Biochemist: The target is a viral A-type inclusion protein from a Chitinophagaceae bacterium: MRRILIASAVLVLAACNNDSGSTVKSGQKTLADSLEMDVDKGHSQGMGKMGKLTRYQQYTRTLRDSINALPPASRAKLDATLKQLDTLQRQIDSADLEMNKWMEAYRYDSLKDNPELRATYLSGEKIKVEALVGLILSAISKGDSLLPIAKPAGK

The starting nanobody, numbered sequentially, is: QVQLQESGGGLVQAGGSLRLSCAASGSTISDYSVGWYRQAPGKQRELVAHSKSRGNAAYADSVKGRFTISRDNAKNTVYLQMNSLKPEDTAVYYCNANRIYGSGDYGRYWGQGTQVTVSS

Structure prediction before any mutation:
């Protein structure tokens, strides 16, 4: 007769009856658990910004395409704006790529049988995901500043 | 170049289920990570589920435990199973694919979207 499971199945296990006496492991498990929460927070923050980041990605591309489609004299008047949009596009694309690469590589269940190595791994992943959230927010902030004023007239 | 077509949207009562499909052509979907995004009226587009090219999926907190992303490589298709639907899940749902590894260049490709409407 068993009890409780792990994630969703863990909820069932966590609601179990008492059994349990010396079931709690101490020491390094607590640090790794704290680091896991920090990584999960960064992961959720990054996922939460991906909608706006990718919308700005599409908007920036649309504006660049619109400017590039103008008659040469009109396009030349927007050369500085186009350079700013090119830089923004690269920044957004880089943040998008790095978020996807990190989500591809991150293994939330790595090293669960070795708390010391797990804490080392998660400490590295915390630094990565926090920097990545910073890159995403920076790209969004740049888009907030540039995109409202970059629209060419007439389209 | 991959082309994506969503299907499976529709009207459903709260508590019901739908399965969305994202059918790929022009490339093998297994070379891509795939995300499901949604956009409700008046709201920003949000990423709700992400399927790695290899390994586990990730979900937004608002859908964890209710939505499941899966792949069928034989049909070149990615699915979003949506259970216990709520009116706040009403949105246009988009899949997209991102080539991150392999011989191709970076590229993010979007489908046209499929409407999901959850009535109370």
């Amino acid at each position: 007769m068993r009890r409780i499971l792990i994630a969703s199945a863990v909820l069932v296990l966590a609601a179990c009856n008492n059994d349990s006496g010396s079931t709690v492991k101490s020491g390094q498990k607590t640090l790794a658990d704290s680091l896991e929460m920090d990584v999960d927070k960064g992961h959720s923050q990054g996922m939460g910004k991906m909608g706006k980041l990718t919308r700005y990605q599409q908007y920036t591309r649309t504006l660049r395409d619109s400017i590039n489609a103008l008659p040469p004299a009109s396009r030349a008047k927007l050369d500085a704006t186009l350079k700013q949009l090119d830089t923004l596009q690269r920044q957004i694309d880089s943040a998008d790529l790095e978020m996807n690469k990190w989500m591809e590589a991150y293994r939330y269940d790595s090293l669960k049988d070795n708390p010391e190595l797990r804490a080392t791994y998660l400490s590295g992943e915390k630094i990565k995901v926090e920097a990545l959230v910073g890159l995403i927010l920076s790209a969004i902030s740049k888009g907030d500043s540039l995109l409202p004023i970059a629209k060419p007239a007439g389209k | 170049q991959v082309q994506l077509q969503e299907s499976g949207g529709g009207l459903v009562q709260a508590g019901g289920s739908l399965r969305l499909s994202c059918a790929a052509s022009g490339s093998t979907i297994s070379d891509y990570s795939v995300g499901w995004y949604r956009q409700a009226p008046g709201k920003q587009r949000e990423l709700v589920a992400h399927s790695k090219s290899r390994g586990n999926a990730a979900y937004a907190d608002s859908v964890k435990g209710r939505f499941t992303i899966s792949r069928d490589n034989a049909k070149n298709t990615v699915y979003l199973q949506m259970n216990s639907l709520k009116p706040e899940d009403t949105a246009v749902y988009y899949c997209n694919a991102n080539r991150i590894y392999g011989s191709g260049d970076y590229g993010r490709y979007w489908g046209q979207g499929t409407q999901v409407t959850v009535s109370s």

Structural biologist: All structures and outcomes here are computed predictions, untested by experiment.

Biochemist: What does N56R/A58F in CDR2, with Y101E in CDR3, do?

Structural biologist: The starting design has no reliable pose, so the old contacts are unknown. The variant scores above it and becomes the working design. R56 lies against target Y108 and F58 against target H43 and M47, while E101 finds no steady partner. The larger CDR2 side chains may anchor the binder, but no replacement is isolated.

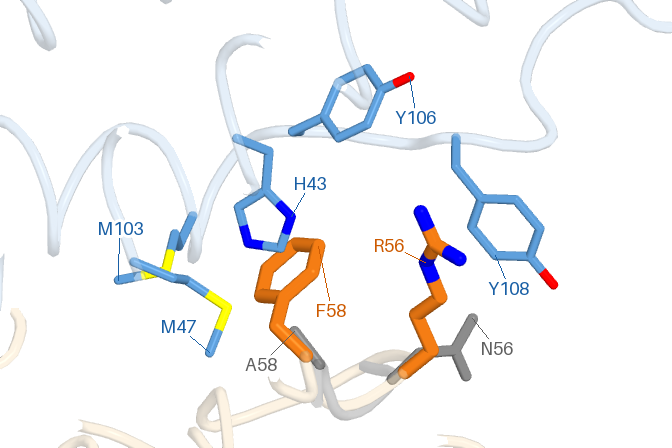
A58F and N56R near target H43, M47 and Y108, with old side chains gray, new ones orange and target residues blue. Each close-up shows one of several predicted models, with close polar atoms joined by dashes; some don't hold up in repeat predictions, and the text doesn't count them.

Biochemist: How about Y59R/R99F/I100V?

Structural biologist: Y59 in CDR2 has no steady contact; in CDR3, R99 grazes target N100 and I100 rests on target E104. The set is computed to be strongly unfavorable. No reliable pose remains, and the contacts don't identify a culprit.

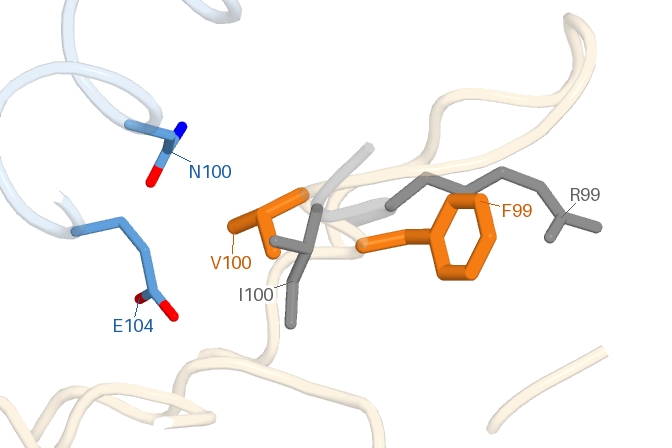
I100V and R99F near target N100 and E104.

Biochemist: And R56W alone?

Structural biologist: R56 leans on target Y108. Tryptophan scores far below it, leaving the pose uncertain. Perhaps this site suits a flexible, positive side chain better than a bulky ring.

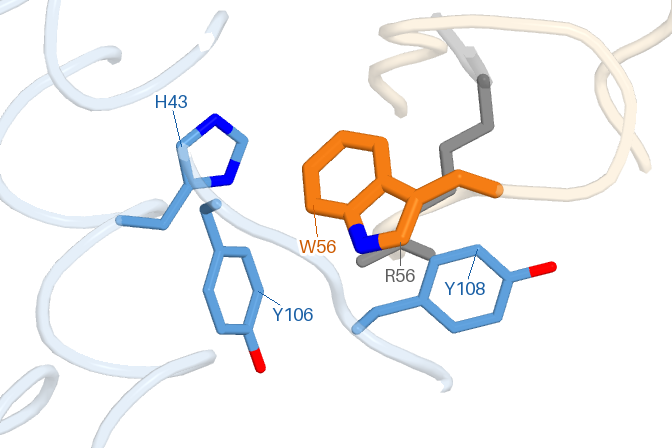
R56W near target H43, Y106 and Y108.

Biochemist: What about S33D in CDR1?

Structural biologist: Serine hydrogen-bonds to target N100. Aspartate is computed to be very unfavorable, with no dependable pose. Its negative charge may be repelled by nearby target E104.

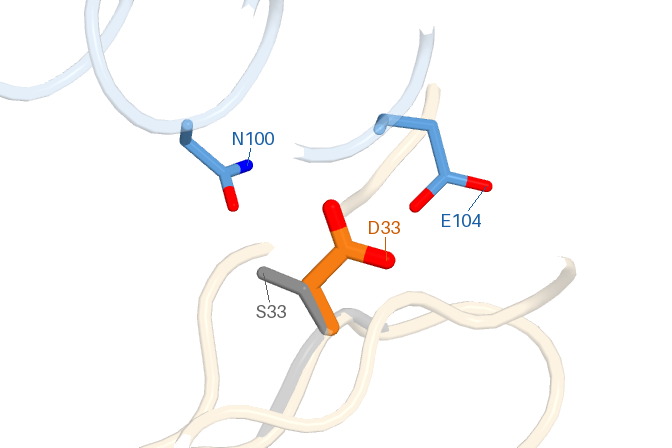
S33D laid onto the earlier pose, near target N100 and E104.

Biochemist: The next step is S53R/I100L/R108L. What do those residues touch?

Structural biologist: S53 in CDR2 hydrogen-bonds to target E104, which I100 also contacts. R108 in CDR3 lies against target T54 and forms a salt bridge with target D96. The variant scores far below the working design and has no settled pose. Leucine cannot make that bridge, a possible cause.

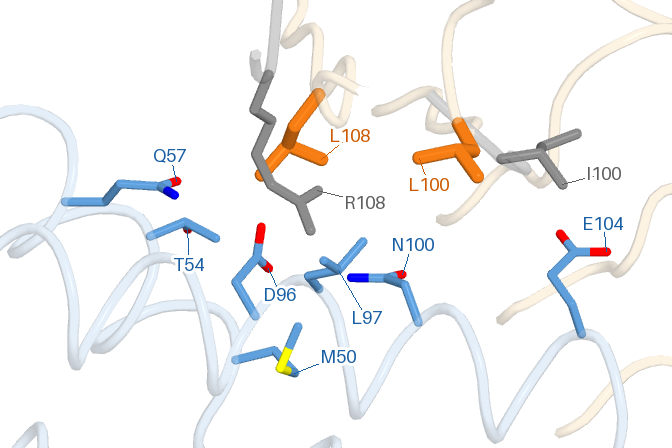
R108L and I100L near target T54, D96 and E104.

Biochemist: And S53R by itself?

Structural biologist: Starting from the same serine, bonded to target E104, it scores far above the working design and is carried forward. Arginine keeps the backbone hydrogen bond and adds packing and a salt bridge to that glutamate, which likely explains the gain. Framework R45 also reaches target T54 and R55. The previous loss therefore points to I100L, R108L or both.

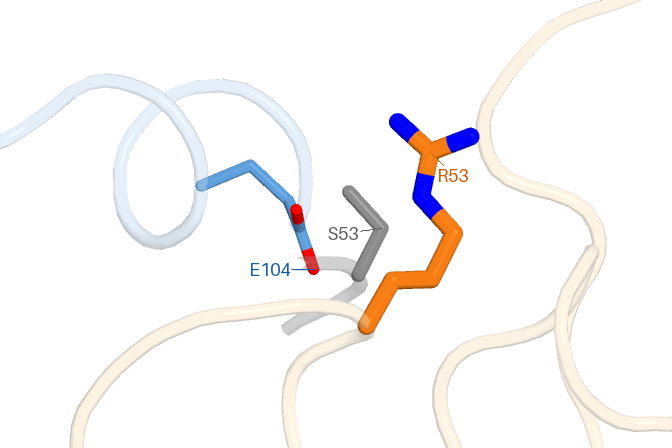
S53R beside target E104.

Biochemist: What happens with H50I/K52L/F58V, all in CDR2?

Structural biologist: H50 touches target M47 and M103. K52 lies along target M103 and E104, hydrogen-bonding to the former's backbone, and F58 covers target H43, S44 and M47. The result is about level, so the working design stays. I50 retains target M103, L52 its packing, and V58 target H43 and M47. That nonpolar contact may suffice, although hydrogen bonds and an R56 salt bridge to target D40 disappear.

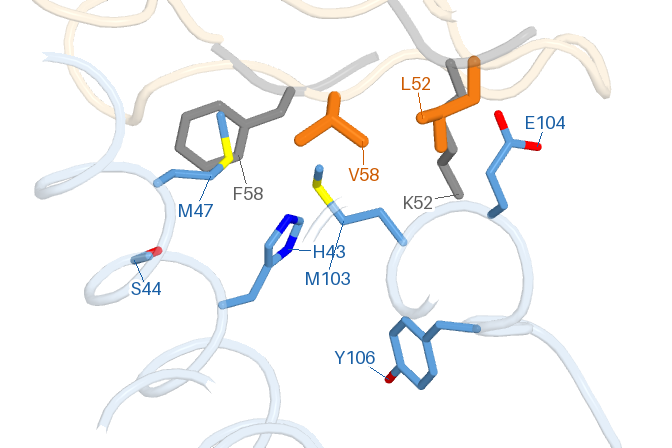
F58V and K52L near target H43, M47, M103 and E104.

Biochemist: What does N98L do in CDR3?

Structural biologist: Asparagine only brushes target D96 and N100. Leucine is computed to be favorable and joins the working design. It packs against target N100, probably filling space that asparagine used poorly. Binder R45 gains contact with target G51 but loses its hydrogen bond to target T54.

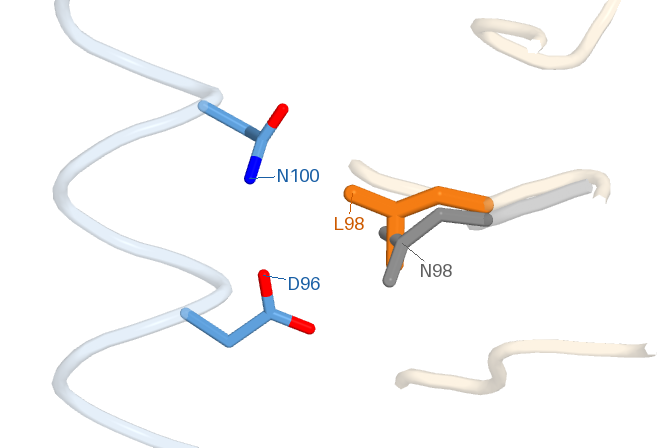
N98L near target D96 and N100.

Biochemist: And R56K/R99F/R108L?

Structural biologist: R56 pairs with target D40 and touches target Y108, R99 has no steady partner, and R108 holds target T54 and D96. This scores far below the working design, without a reliable pose. Lysine preserves the charge at 56, so losing R108's salt bridge is a suspect, though R99F also appeared in an earlier large drop.

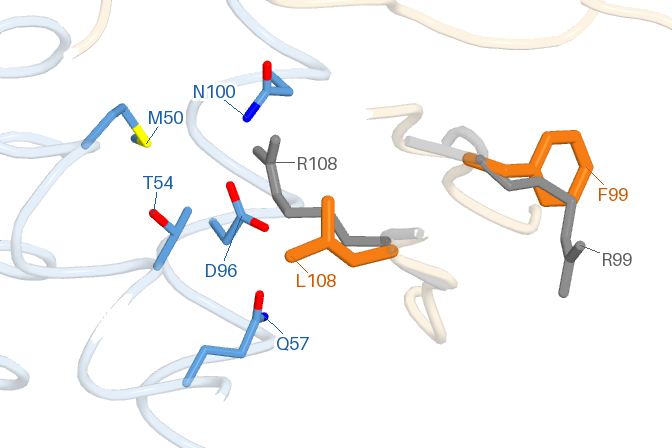
R108L and R99F laid onto the earlier pose, near target T54, D96 and N100.

Biochemist: What if R53S/R56N/F58A restores the original CDR2?

Structural biologist: The arginines bridge to target E104 and D40, and F58 covers target H43, S44 and M47. Reverting them is computed to be unfavorable. S53 still hydrogen-bonds to target E104 and N56 touches target Y108, but both salt bridges vanish and A58 hardly reaches the helix. Reduced charge pairing and packing probably share the blame.

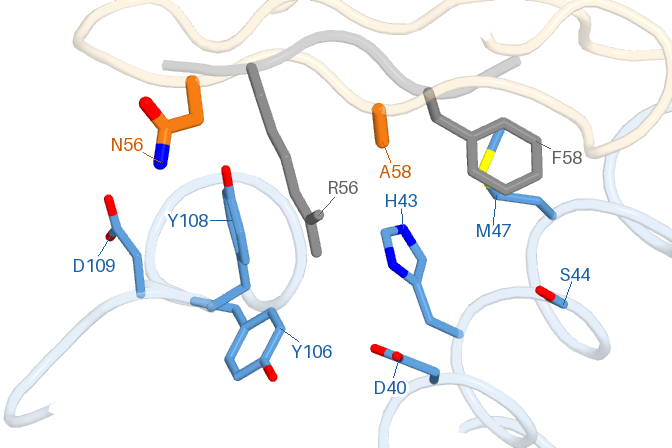
F58A and R56N near target D40, H43, M47 and Y108.

Biochemist: How does R53D fare?

Structural biologist: R53 holds target E104 through its backbone, packing and charge. Aspartate scores below it. The pose shifts, leaving D53 against target G51, plausibly because aspartate and glutamate repel.

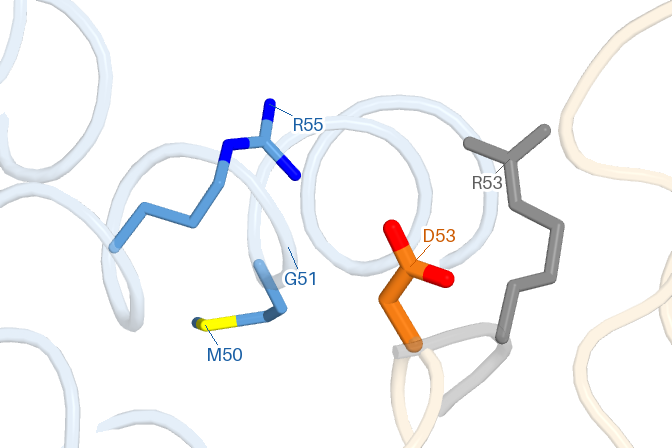
R53D near target M50, G51 and R55, with the old binder laid onto the new pose.

Biochemist: And K52T?

Structural biologist: Lysine packs along target M103 and E104 and bonds to the M103 backbone. Threonine makes no appreciable difference and isn't kept. The packing survives without the hydrogen bond, suggesting that bond is dispensable. Binder F58 trades target S44 and M47 for target M103 and Y106.

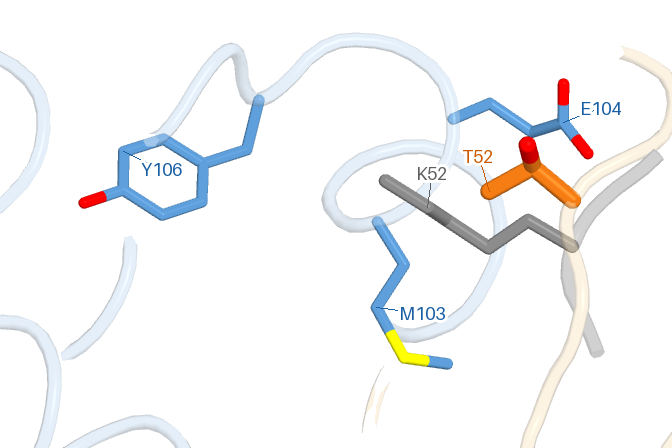
K52T near target M103, E104 and Y106.

Biochemist: What about K52R/R53Y/R56Y?

Structural biologist: K52 contacts target M103 and E104, while R53 and R56 pair with target E104 and D40. The combination is computed to be highly unfavorable. R52 adds hydrogen bonds to the target backbone, and the tyrosines retain contact with target E104 and Y108, but neither can form a salt bridge. Those losses, with reduced packing by binder I100, may outweigh the new bonds.

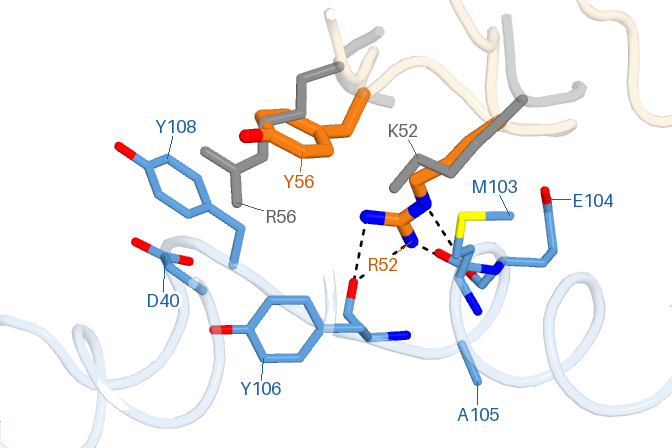
K52R and R56Y near target D40, M103, E104 and Y108.

Biochemist: And K52T/R99E/I100L?

Structural biologist: K52 sits on target M103 and E104, R99 has no steady contact, and I100 spans target L97, N100, K101 and E104. The score is essentially unchanged, and the working design stands. T52 keeps target E104, E99 remains unpartnered, and L100 keeps target N100 and E104. Leucine seems tolerable here, which casts more suspicion on R108L in the S53R/I100L/R108L step.

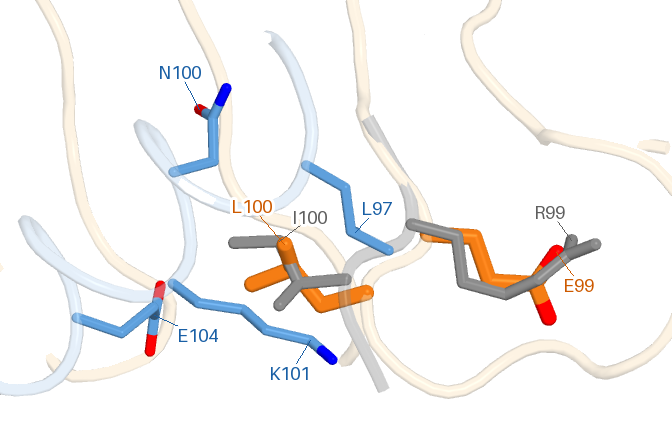
I100L and R99E near target L97, N100, K101 and E104.

Biochemist: What comes of R56Y/L98Y/R108D?

Structural biologist: The arginines pair with target D40 and D96, and L98 rests on target N100. The variant scores far below the working design, with no trustworthy pose. Both bridging charges are removed, and D108 would face an acid. Tyrosine might also crowd position 98, but these effects can't be separated.

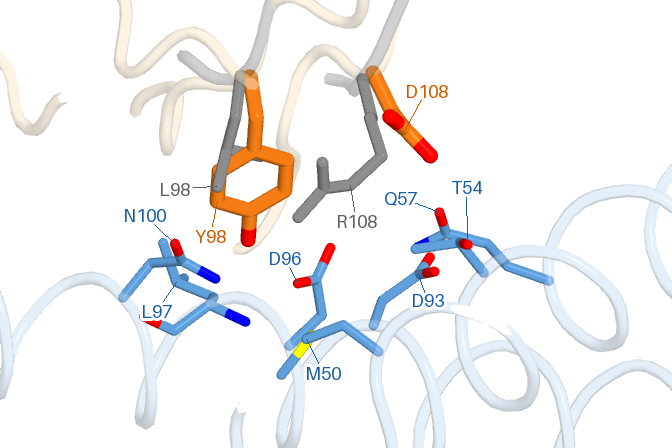
R108D and L98Y laid onto the earlier pose, near target T54, D96 and N100.

Biochemist: And E101Y, restoring the starting residue?

Structural biologist: Glutamate has no steady target contact. Tyrosine scores about the same and isn't adopted. It touches target E104, and binder S33 gains a hydrogen bond there, without a net benefit. This suggests the first step owed more to its CDR2 replacements.

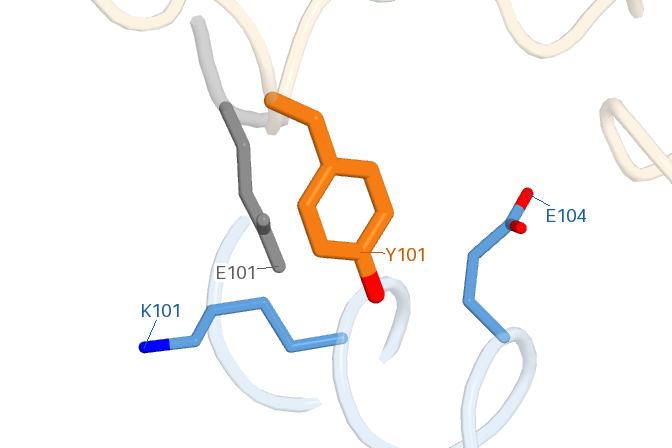
E101Y near target K101 and E104.

Biochemist: Which design is best overall?

Structural biologist: The one carrying S53R/N56R/A58F/N98L/Y101E, which scores far above the start and has a confidently predicted interface: QVQLQESGGGLVQAGGSLRLSCAASGSTISDYSVGWYRQAPGKQRELVAHSKRRGRAFYADSVKGRFTISRDNAKNTVYLQMNSLKPEDTAVYYCNALRIEGSGDYGRYWGQGTQVTVSS

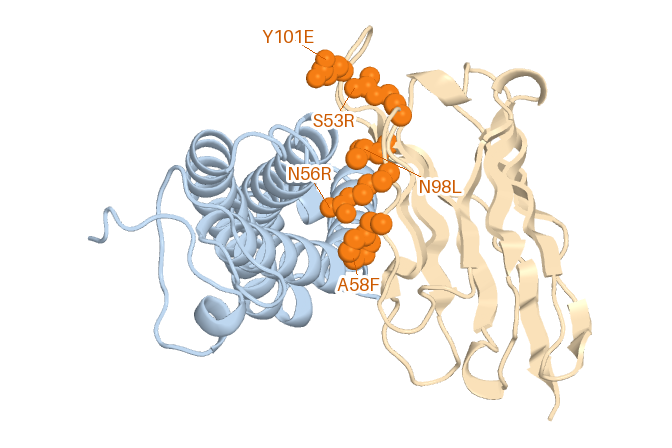
The final complex, with the target pale blue, the binder pale orange and side chains that differ from the start as orange spheres.

Biochemist: What does this target want from a binder?

Structural biologist: The predictions favor positive side chains facing its acids: binder R53 at target E104, R56 at D40 and R108 at D96. The evidence is clearest for 53, since 108 only changes alongside other positions.

They also favor nonpolar packing along the helices, with binder L98 on target N100, isoleucine or leucine at binder 100, and phenylalanine or perhaps valine at 58 over target H43 and M47. Framework Y37, L47 and W110 cover the target stretch from M47 to Q58, and binder Y106 meets target Q57, D93, D96 and L97, though none of those binder residues is varied. Binder positions 52 and 101 look permissive.

The predictions argue against aspartate at binder 33 or 53, tryptophan at 56, and combinations that give up the arginine salt bridges, even when they add hydrogen bonds elsewhere.